# Mutations in an antibody Fv modelled against ribosomal protein S7

The target was 40S ribosomal protein S7 from Phtheirospermum japonicum, possibly a single domain of it. The site comprised its N-terminal loops and short helix, together with one face of the following helix.

Target sequence: MYTGAQKVHKDKDAEPTEFEENVAQALFDLENTNTEIKSDLKDLYINSALQIDISGGRKAVVIHVPYRLRKAFRKIHPRLVRELEKKFSGKVNILI

Starting Fv: VH: QVQLVQSGAEVKKPGASVKVSCKASGYKLTFRGINWVRQATGQGLEWMGGMDPYKGEAGYAQKFQGRVTMTTNTAISTAYMELSSLRSEDTAVYYCVRASGKYRDKDKGLWFDPWGQGTLVTVSS VL: QSVLTQPPSASGTPGQRVTISCSGSSSIIGSNRVSWYQQLPGTAPKLLIYSDDDRPSGVPDRFSGSKSGTSASLAIGGLQSEDEADYYCAAVDDSLDGGMVFGGGTRLTVL

Computed backbone of the complex, before any changes:
């Protein structure tokens, strides 16, 4: 069964947080609906995601990805960040 | 904590139907599949079918095809299994289980964690 | 009649190492990963091993899984009286359109 769960991989298969589930689900939705980046997302996943408060009442989204996927994420970075910022509050940061 | 809590025991007559509920908490029901497994007294575990709660699609073991229906109500995080045309050999404990999987290569890794507490369905005249 | 074959029973004394086998075919264990479940008397099954040899949090490391060819094995080291239970292997069967199959179960007695 293919679900959003395939888009997040935690060490020792620990349970993802609710926010991590939401980001994984958003990646899965994009893979199924966005024909331009579908093939680029197919084998991608994240390690973690969290939303933090920064100065001035602003928020940021911090997403960690596997080092071996760094080039694949960089390839689609502007498009992926744009799509994720439509769904989540805060500037999206994808870190390796 | 991830939990699956099932509805209470049922006593049914042959020919009736039973619908068992399974309430999920601690995760989004649409994020992982719910499967159903049964166990007759003193017998082994038998897979009945699985449900993709995101797409709303179910797949059933051939033995139960035509008698079983698996559904979800995502608004209340609850999965259901309905078994019709009950017979005495359907007397069993019915478990809902959350399915998890890995997609590393072509091989499939599927496992069930957690399990619901079980629902005894007794079919007798 | 299970497509995954387990011995119906096994036994050992406290402190011993026991193994429980699970034999399948190329379309089951040969292609797909095995999970193991422990069922204590009167309780629901509990995940013991997944993905052939991984342990979930809370399962002691004296439980271990392995796979070779079309056969899988559960090993229990340092056997304890509370290990007396039924043990089931499971895997996806490619010939059943991705359906799950269970072994027939092994009743472990601690003497």
């Amino acid at each position: 069964m293919y679900t959003g769960a395939q888009k997040v991989h935690k060490d020792k298969d620990a349970e993802p947080t609710e926010f991590e589930e939401n980001v994984a689900q958003a990646l899965f939705d994009l893979e199924n609906t966005n024909t331009e980046i579908k093939s680029d997302l197919k084998d991608l996943y994240i390690n973690s995601a969290l939303q933090i408060d920064i100065s001035g009442g602003r928020k940021a989204v911090v997403i960690h990805v596997p080092y071996r996927l760094r080039k694949a994420f960089r390839k689609i970075h502007p498009r992926l960040v744009r799509e994720l910022e439509k769904k989540f509050s805060g500037k999206v940061n994808i870190l390796i | 904590q991830v939990q699956l809590v099932q509805s209470g025991a049922e006593v049914k007559k042959p020919g009736a139907s039973v619908k068992v509920s399974c309430k999920a908490s601690g995760y989004k029901l649409t994020f992982r599949g719910i499967n159903w497994v049964r166990q007759a007294t003193g017998q082994g575990l038998e897979w009945m079918g699985g449900m993709d709660p995101y797409k709303g699609e179910a797949g059933y073991a051939q033995k139960f095809q035509g008698r079983v229906t698996m559904t979800t109500n995502t608004a209340i995080s609850t999965a259901y299994m309905e078994l019709s045309s009950l017979r005495s050999e359907d007397t069993a404990v019915y478990y809902c289980v959350r399915a998890s999987g890995k997609y590393r290569d072509k091989d499939k890794g599927l496992w069930f964690d957690p399990w619901g507490q079980g629902t005894l369905v007794t079919v007798s005249s | 009649q299970s497509v995954l074959t387990q011995p119906p029973s096994a036994s050992g004394t406290p402190g011993q190492r026991v193994t429980i086998s699970c034999s399948g075919s190329s379309s089951i264990i040969g292609s797909n990963r095995v999970s193991w479940y422990q069922q204590l008397p009167g309780t629901a099954p509990k995940l013991l091993i997944y993905s052939d040899d991984d342990r979930p949090s809370g399962v002691p490391d004296r439980f271990s899984g392995s796979k070779s060819g079309t056969s899988a094995s559960l090993a229990i080291g340092g056997l304890q009286s509370e290990d007396e239970a039924d043990y089931y292997c499971a895997a996806v069967d490619d010939s059943l359109d991705g359906g799950m199959v269970f072994g027939g179960g092994t009743r472990l007695t601690v003497l």

Nothing was measured in the laboratory: all structures were computed, and each effect was judged from the predicted interface. Numbering is sequential along each chain. Binder residues carry VH or VL, and all others belong to the target.

At the start, VH F31 in CDR-H1 lay against G4, A5, V8, E21 and A24. In CDR-H3, VH R98 and VH K102 formed salt bridges with E15 and D13, respectively. Each mutant was compared with the baseline, the best design up to that point.

## VH R32L and D52Y

The predicted effect of VH R32L with D52Y was strongly negative. VH R32 in CDR-H1 had rested against A5, while VH D52 in CDR-H2 only grazed M1. The mutant could not be placed reliably, and these modest contacts did not explain why. The starting design remained the baseline.

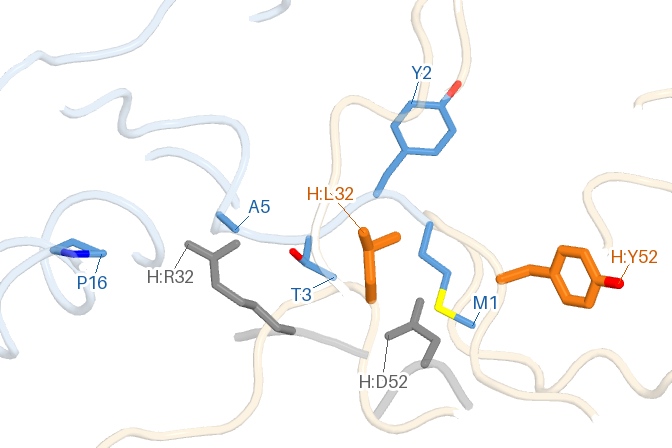
VH R32L and D52Y overlaid on the baseline pose near M1, T3 and A5, with old side chains gray, new ones orange and target residues blue. The close-ups each come from a single predicted structure, whose polar contacts are dashed; the text counts only contacts that most of the models share.

## VH K28R, G33L, K102G and Y103R

With VH K28R, G33L, K102G and Y103R, the modelled interface improved. VH R28 kept the hydrogen bond to N22 and added one from its backbone to E21. VH L33 packed against M1 and T3, plausibly filling space that glycine had left empty.

In CDR-H3, VH G102 gave up the D13 salt bridge, and VH R103 merely brushed H9 where tyrosine had engaged M1 and Y2. The unchanged VH R104 now packed against and hydrogen-bonded to Y2, though near the like-charged K7. No single mutation could be credited, and all four entered the baseline.

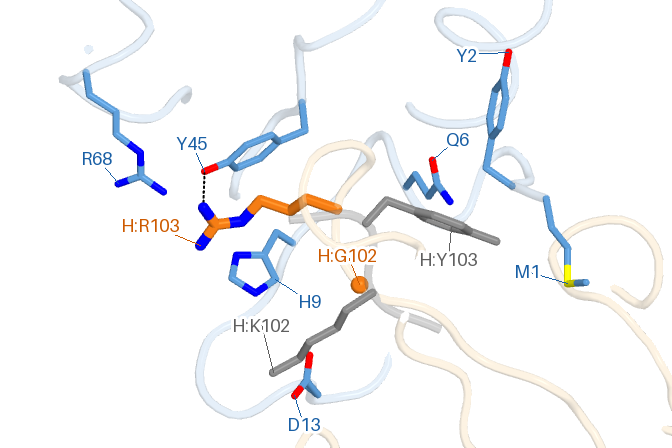
VH Y103R and K102G with target M1, Y2, Q6, H9 and D13.

## VH R104K and L110D

The modelled interface deteriorated sharply with VH R104K and L110D, and both were discarded. VH R104 had formed salt bridges with E31 and D43 and hydrogen bonds to Y2 and the K42 backbone; VH L110 had no consistent target contact. No dependable pose emerged. Lysine may lack the reach and multiple donors of arginine, or the added aspartate may have disturbed CDR-H3.

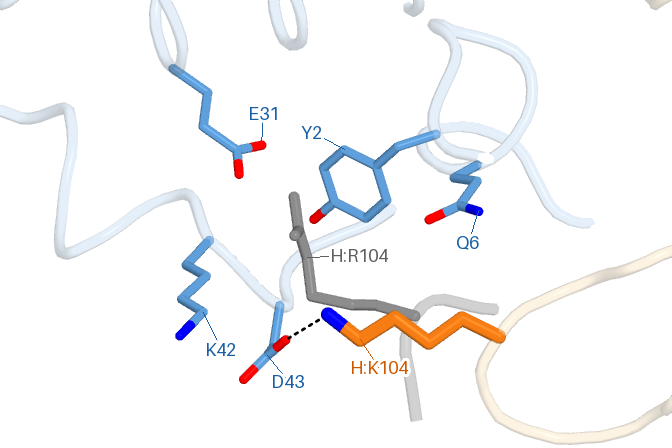
VH R104K with target Y2, E31, K42 and D43.

## VH F31L, R98Q, G102R and R104Y

Combining VH F31L, R98Q, G102R and R104Y had a large negative predicted effect, and none was kept. The set removed the ring lying against the helices and the charges paired with E15, E31 and D43, while enlarging a residue beside Q6. Any of these could have caused the uncertain placement that resulted.

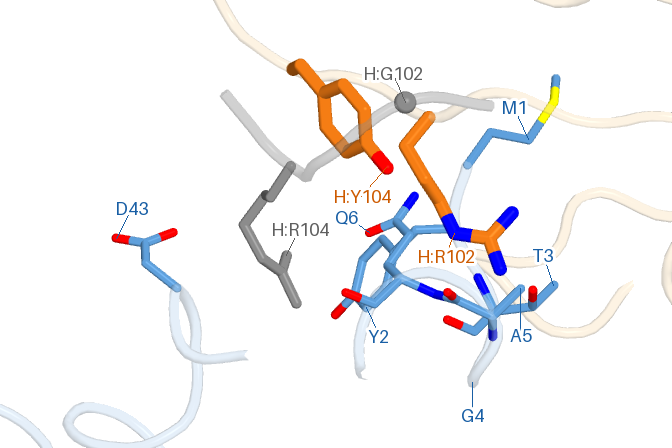
VH R104Y and G102R overlaid on the baseline pose near Y2, Q6 and D43.

## VH R103Y and VL Y50L

The predicted effect of VH R103Y with VL Y50L was positive, and both were carried forward. The restored tyrosine packed against Q6 and H9, rather than its original partners, probably offering a broader surface than arginine. Framework residue VL L50 lost the hydrogen bond to D13 but packed against both K12 and D13.

Elsewhere, VH K108 bonded to the K10 backbone and VL D54 met K12. The improvement came despite VH D113 nearing the like-charged D13 and the loss of hydrogen bonds from VH R28 to E21 and VH R104 to Y2.

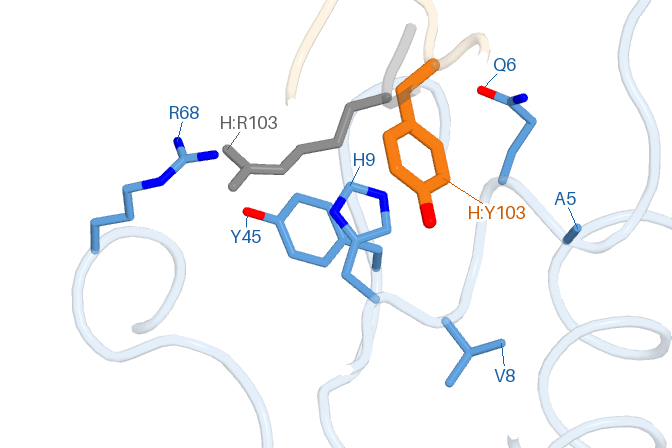
VH R103Y with target Q6, V8 and H9.

## VH G102H and VL L50G

VH G102H with VL L50G caused the modelled interface to deteriorate markedly, so the baseline stood. The VH G102 backbone had hydrogen-bonded to Q6, and VL L50 had covered K12 and D13. The mutant's position was unresolved. Histidine may have crowded the close approach to Q6, while glycine removed a packing surface.

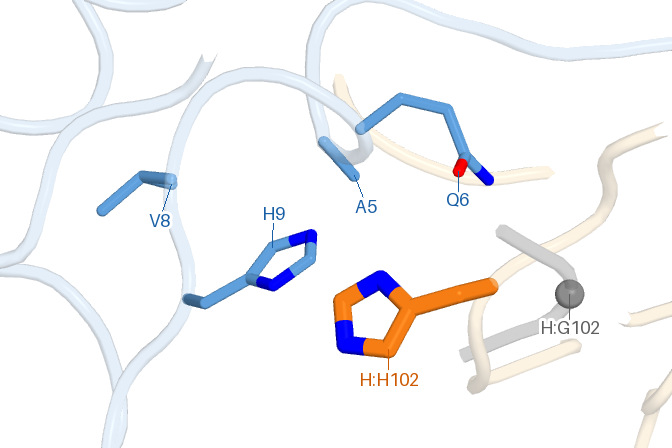
VH G102H with target A5, Q6, V8 and H9.

## VH Y27F and VL S57Y

For VH Y27F with VL S57Y, the predicted effect was heavily negative, and neither was retained. VH Y27 had only skimmed E21, whereas VL S57 in CDR-L2 had bonded to D13 through its backbone. No reliable complex was obtained. A bulky ring may fit poorly beside D13, although the lost VH hydroxyl could also have mattered.

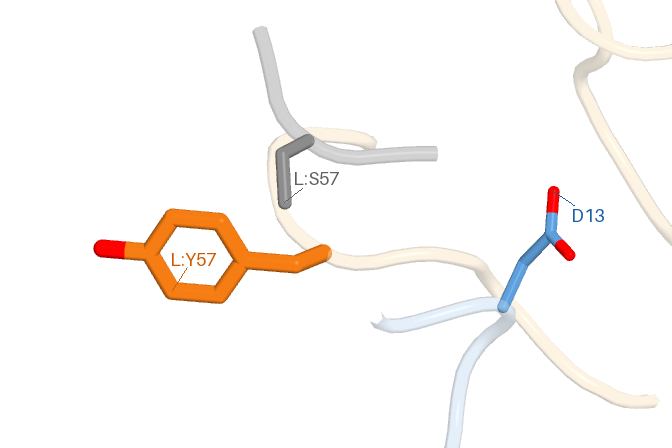
VL S57Y with target D13.

## VH Y54D and VL P56R

The modelled interface improved with VH Y54D and VL P56R, which together formed the new baseline. VH Y54 in CDR-H2 had packed against Q25 and F28 and hydrogen-bonded to D29; the aspartate made no lasting contact. VL R56 lay against D13, as proline had.

VL S57 gained a further hydrogen bond to D13, and VH Y103 one to the V8 backbone, while VL L50 left D13. A positive charge and a more flexible backbone may have suited this acidic spot, but the two mutations were not tested separately.

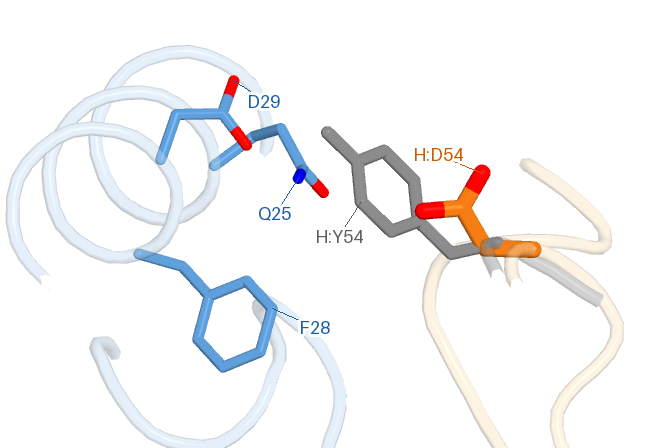
VH Y54D with target Q25, F28 and D29.

## VH G102L and VL R55Q

A large deterioration of the modelled interface followed VH G102L with VL R55Q, and both were dropped. VH L102 packed against H9 in place of the backbone bond to Q6, and VH Y103 lost its contacts with Q6, V8 and H9. VL Q55, like the arginine, scarcely reached K12 and D13. This suggested that leucine had displaced the neighbouring tyrosine.

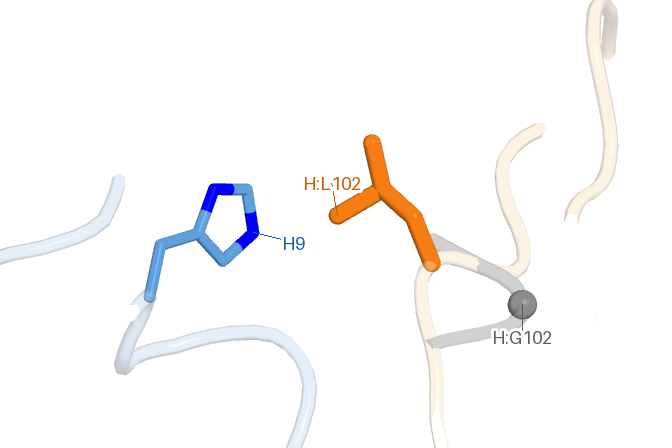
VH G102L with target H9.

## VH G59A and R98D

VH G59A and R98D together had a strongly negative predicted effect and were not adopted. VH G59 had been marginal to M1, but VH R98 had paired with E15. The mutant lacked a credible pose, plausibly because aspartate turned that attraction into repulsion.

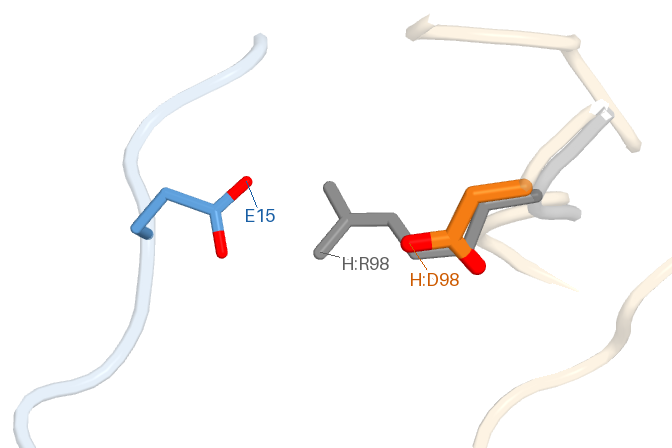
VH R98D overlaid on the baseline pose beside E15.

## VH R28K, L33G, R104Y and D107I

With VH R28K, L33G, R104Y and D107I, the modelled interface deteriorated greatly, leaving the baseline unchanged. The first two restored starting residues facing N22, M1 and T3. The others removed the charge paired with E31 and the side chain hydrogen-bonded to H9. Placement was uncertain, and the losses could not be apportioned.

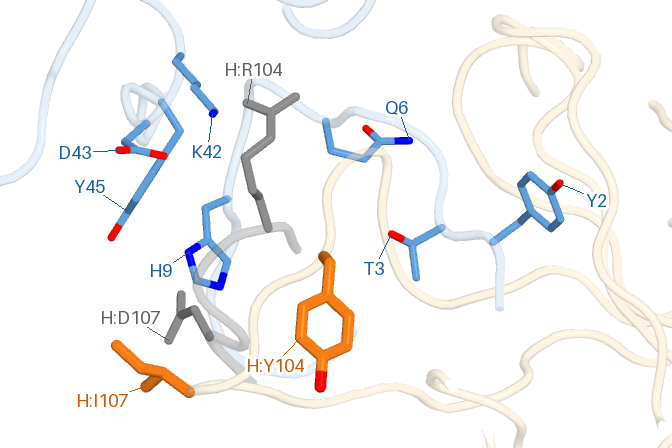
VH R104Y and D107I with target Y2, Q6, H9, K42 and D43.

## VH R28K, D52M, K108F and VL L50Y

The predicted effect was strongly negative for VH R28K, D52M and K108F with VL L50Y, so the set was discarded. VH K28 lost the N22 bond, while VH M52 still met M1. VH F108 exchanged the K10 backbone bond for packing against H9 and Y45. VL Y50 bonded to the D13 backbone, and VL R56 gained a salt bridge with D13.

However, VH Y103 lost V8 and H9, and VH R104 lost E31. Phenylalanine may have competed for H9, and the gains at D13 apparently did not offset the CDR-H3 losses.

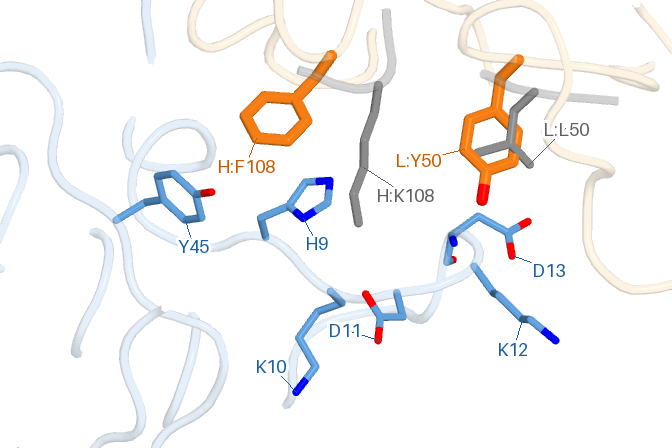
VH K108F and VL L50Y with target H9, K10, K12, D13 and Y45.

## VH R28K, L33G, G102I and VL L50Y

The modelled interface deteriorated severely with VH R28K, L33G and G102I plus VL L50Y, and none was kept. Three were reversions at positions contacting N22, M1, T3 and K12. The fourth put a branched side chain where glycine had bonded to Q6. No trustworthy pose remained, perhaps through crowding there together with lost packing on M1 and T3.

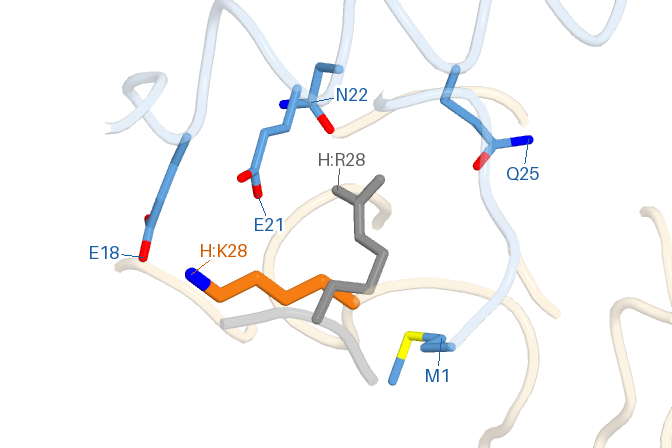
VH R28K with target E21, N22 and Q25.

## VH F31L and VL R55H, R56L and S57V

VH F31L with VL R55H, R56L and S57V gave a large negative predicted effect, and the baseline held. The mutant, which could not be positioned with confidence, had a smaller side chain against the helices and less polarity in CDR-L2. Valine lacked serine's hydroxyl for bonding to D13, so either region could have been responsible.

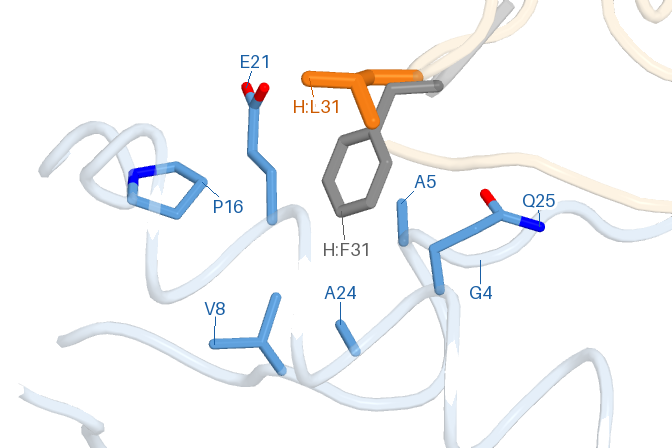
VH F31L overlaid on the baseline pose near G4, A5, V8, E21 and A24.

## VL D54N and S57D

After VL D54N and S57D, the modelled interface deteriorated substantially, and neither was carried forward. VL D54 had lain against K12, and VL S57 had hydrogen-bonded to D13. The pose became indeterminate. Moving a negative charge from beside a lysine to beside an aspartate was probably unfavorable.

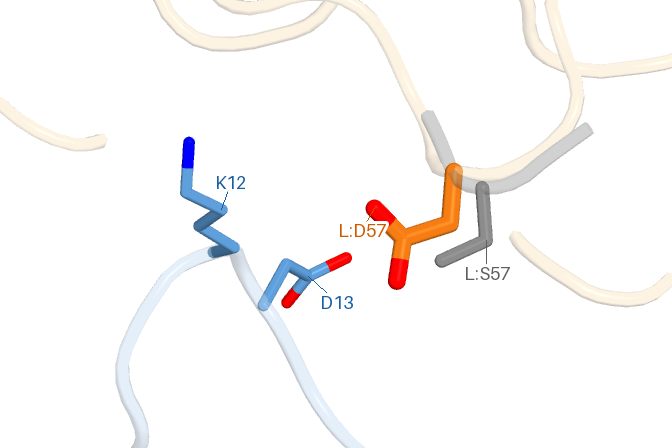
VL S57D with target K12 and D13.

## VH F31M, D52L, K55A and VL R56G

The predicted effect of VH F31M, D52L and K55A with VL R56G was sharply negative, and all were set aside. VH D52 had contacted M1 and VL R56 had contacted D13, while VH K55 only skirted Y2 and F28. No firm placement resulted. Flexible methionine may have replaced the flat ring poorly, though it was not tested alone.

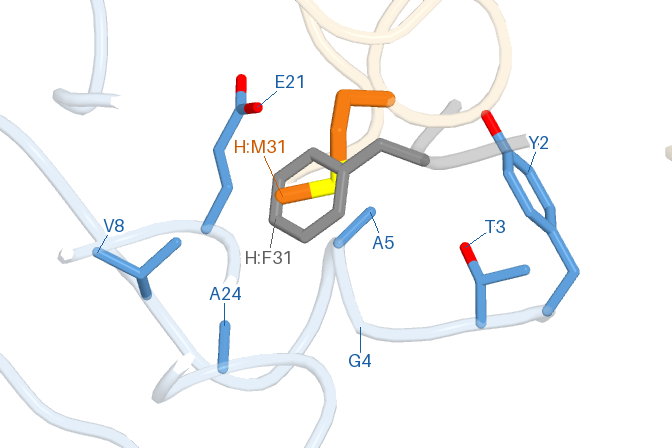
VH F31M with target G4, A5, V8, E21 and A24.

## VH F31R and R104G

VH F31R with R104G made the modelled interface deteriorate steeply, and the pair was not retained. One put a charge into the largely nonpolar patch around A5, V8 and A24. The other removed the side chain that reached Y2, E31 and K42. The lack of a reliable pose was consistent with disruption of either region.

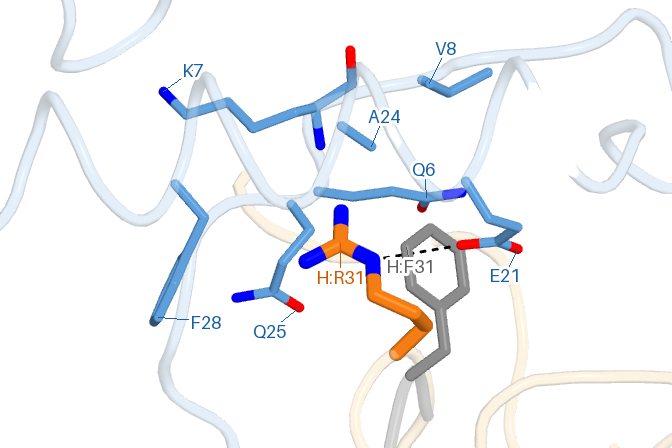
VH F31R with target V8, E21, A24 and F28.

## VH R28S, F31L, L33P and G50D

For VH R28S, F31L, L33P and G50D, the predicted effect was large and negative, and the baseline stayed. The mutations shortened the side chain reaching N22, removed the aromatic ring and replaced the leucine on M1 and T3 with proline. They also added a charge at the edge of M1. The complex was poorly defined, possibly because CDR-H1 no longer matched the target.

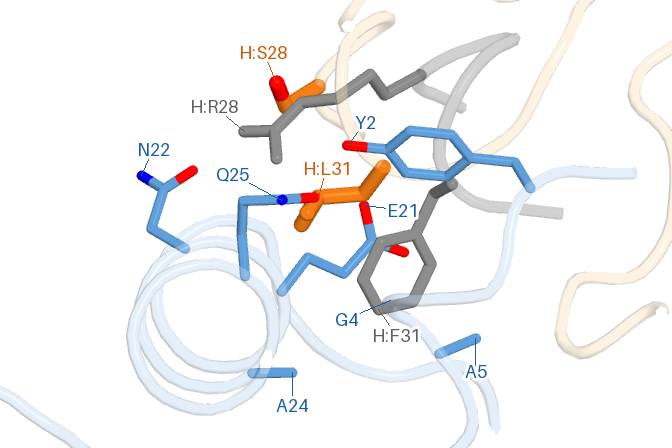
VH F31L and R28S with target G4, A5, E21, N22 and A24.

## Best design and preferences of the site

The best design carried VH K28R, G33L, Y54D and K102G with VL Y50L and P56R. Its modelled interface was greatly improved over the start and was predicted with confidence.

Final Fv: VH: QVQLVQSGAEVKKPGASVKVSCKASGYRLTFRLINWVRQATGQGLEWMGGMDPDKGEAGYAQKFQGRVTMTTNTAISTAYMELSSLRSEDTAVYYCVRASGGYRDKDKGLWFDPWGQGTLVTVSS VL: QSVLTQPPSASGTPGQRVTISCSGSSSIIGSNRVSWYQQLPGTAPKLLILSDDDRRSGVPDRFSGSKSGTSASLAIGGLQSEDEADYYCAAVDDSLDGGMVFGGGTRLTVL

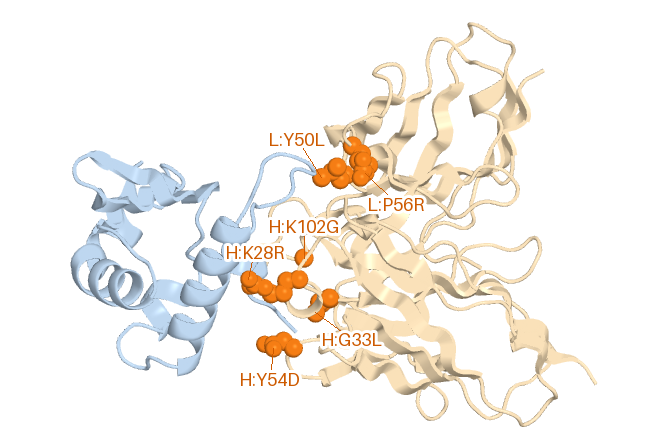
The final complex, with the target pale blue, the binder pale orange and side chains differing from the start as orange spheres.

Because mutations were always combined, the preferences at single positions were inferences. In CDR-H1, the predictions favored an aromatic ring at VH 31 against G4, A5, V8, E21 and A24, leucine at VH 33 over M1 and T3, and arginine at VH 28 reaching N22. The aromatic contact from VH 54 to F28 appeared dispensable.

In CDR-H3, they favored glycine at VH 102 close to Q6, tyrosine at VH 103 against Q6 and H9, and arginine at VH 104 spanning Y2, E31 and K42. VH R98 and VH D105 supplied complementary charges for E15 and R68, while VH D107 and VH K108 hydrogen-bonded to H9 and the K10 backbone. In VL, the favored arrangement set L50 and D54 against target K12, with VL R56 and a small hydrogen-bonding serine at VL 57 beside target D13.

The predictions argued against replacing VH F31 or VH R104, reintroducing bulk at VH 102, placing acidic residues at VH 98 or VL 57, and adding contacts at the expense of those made by VH Y103.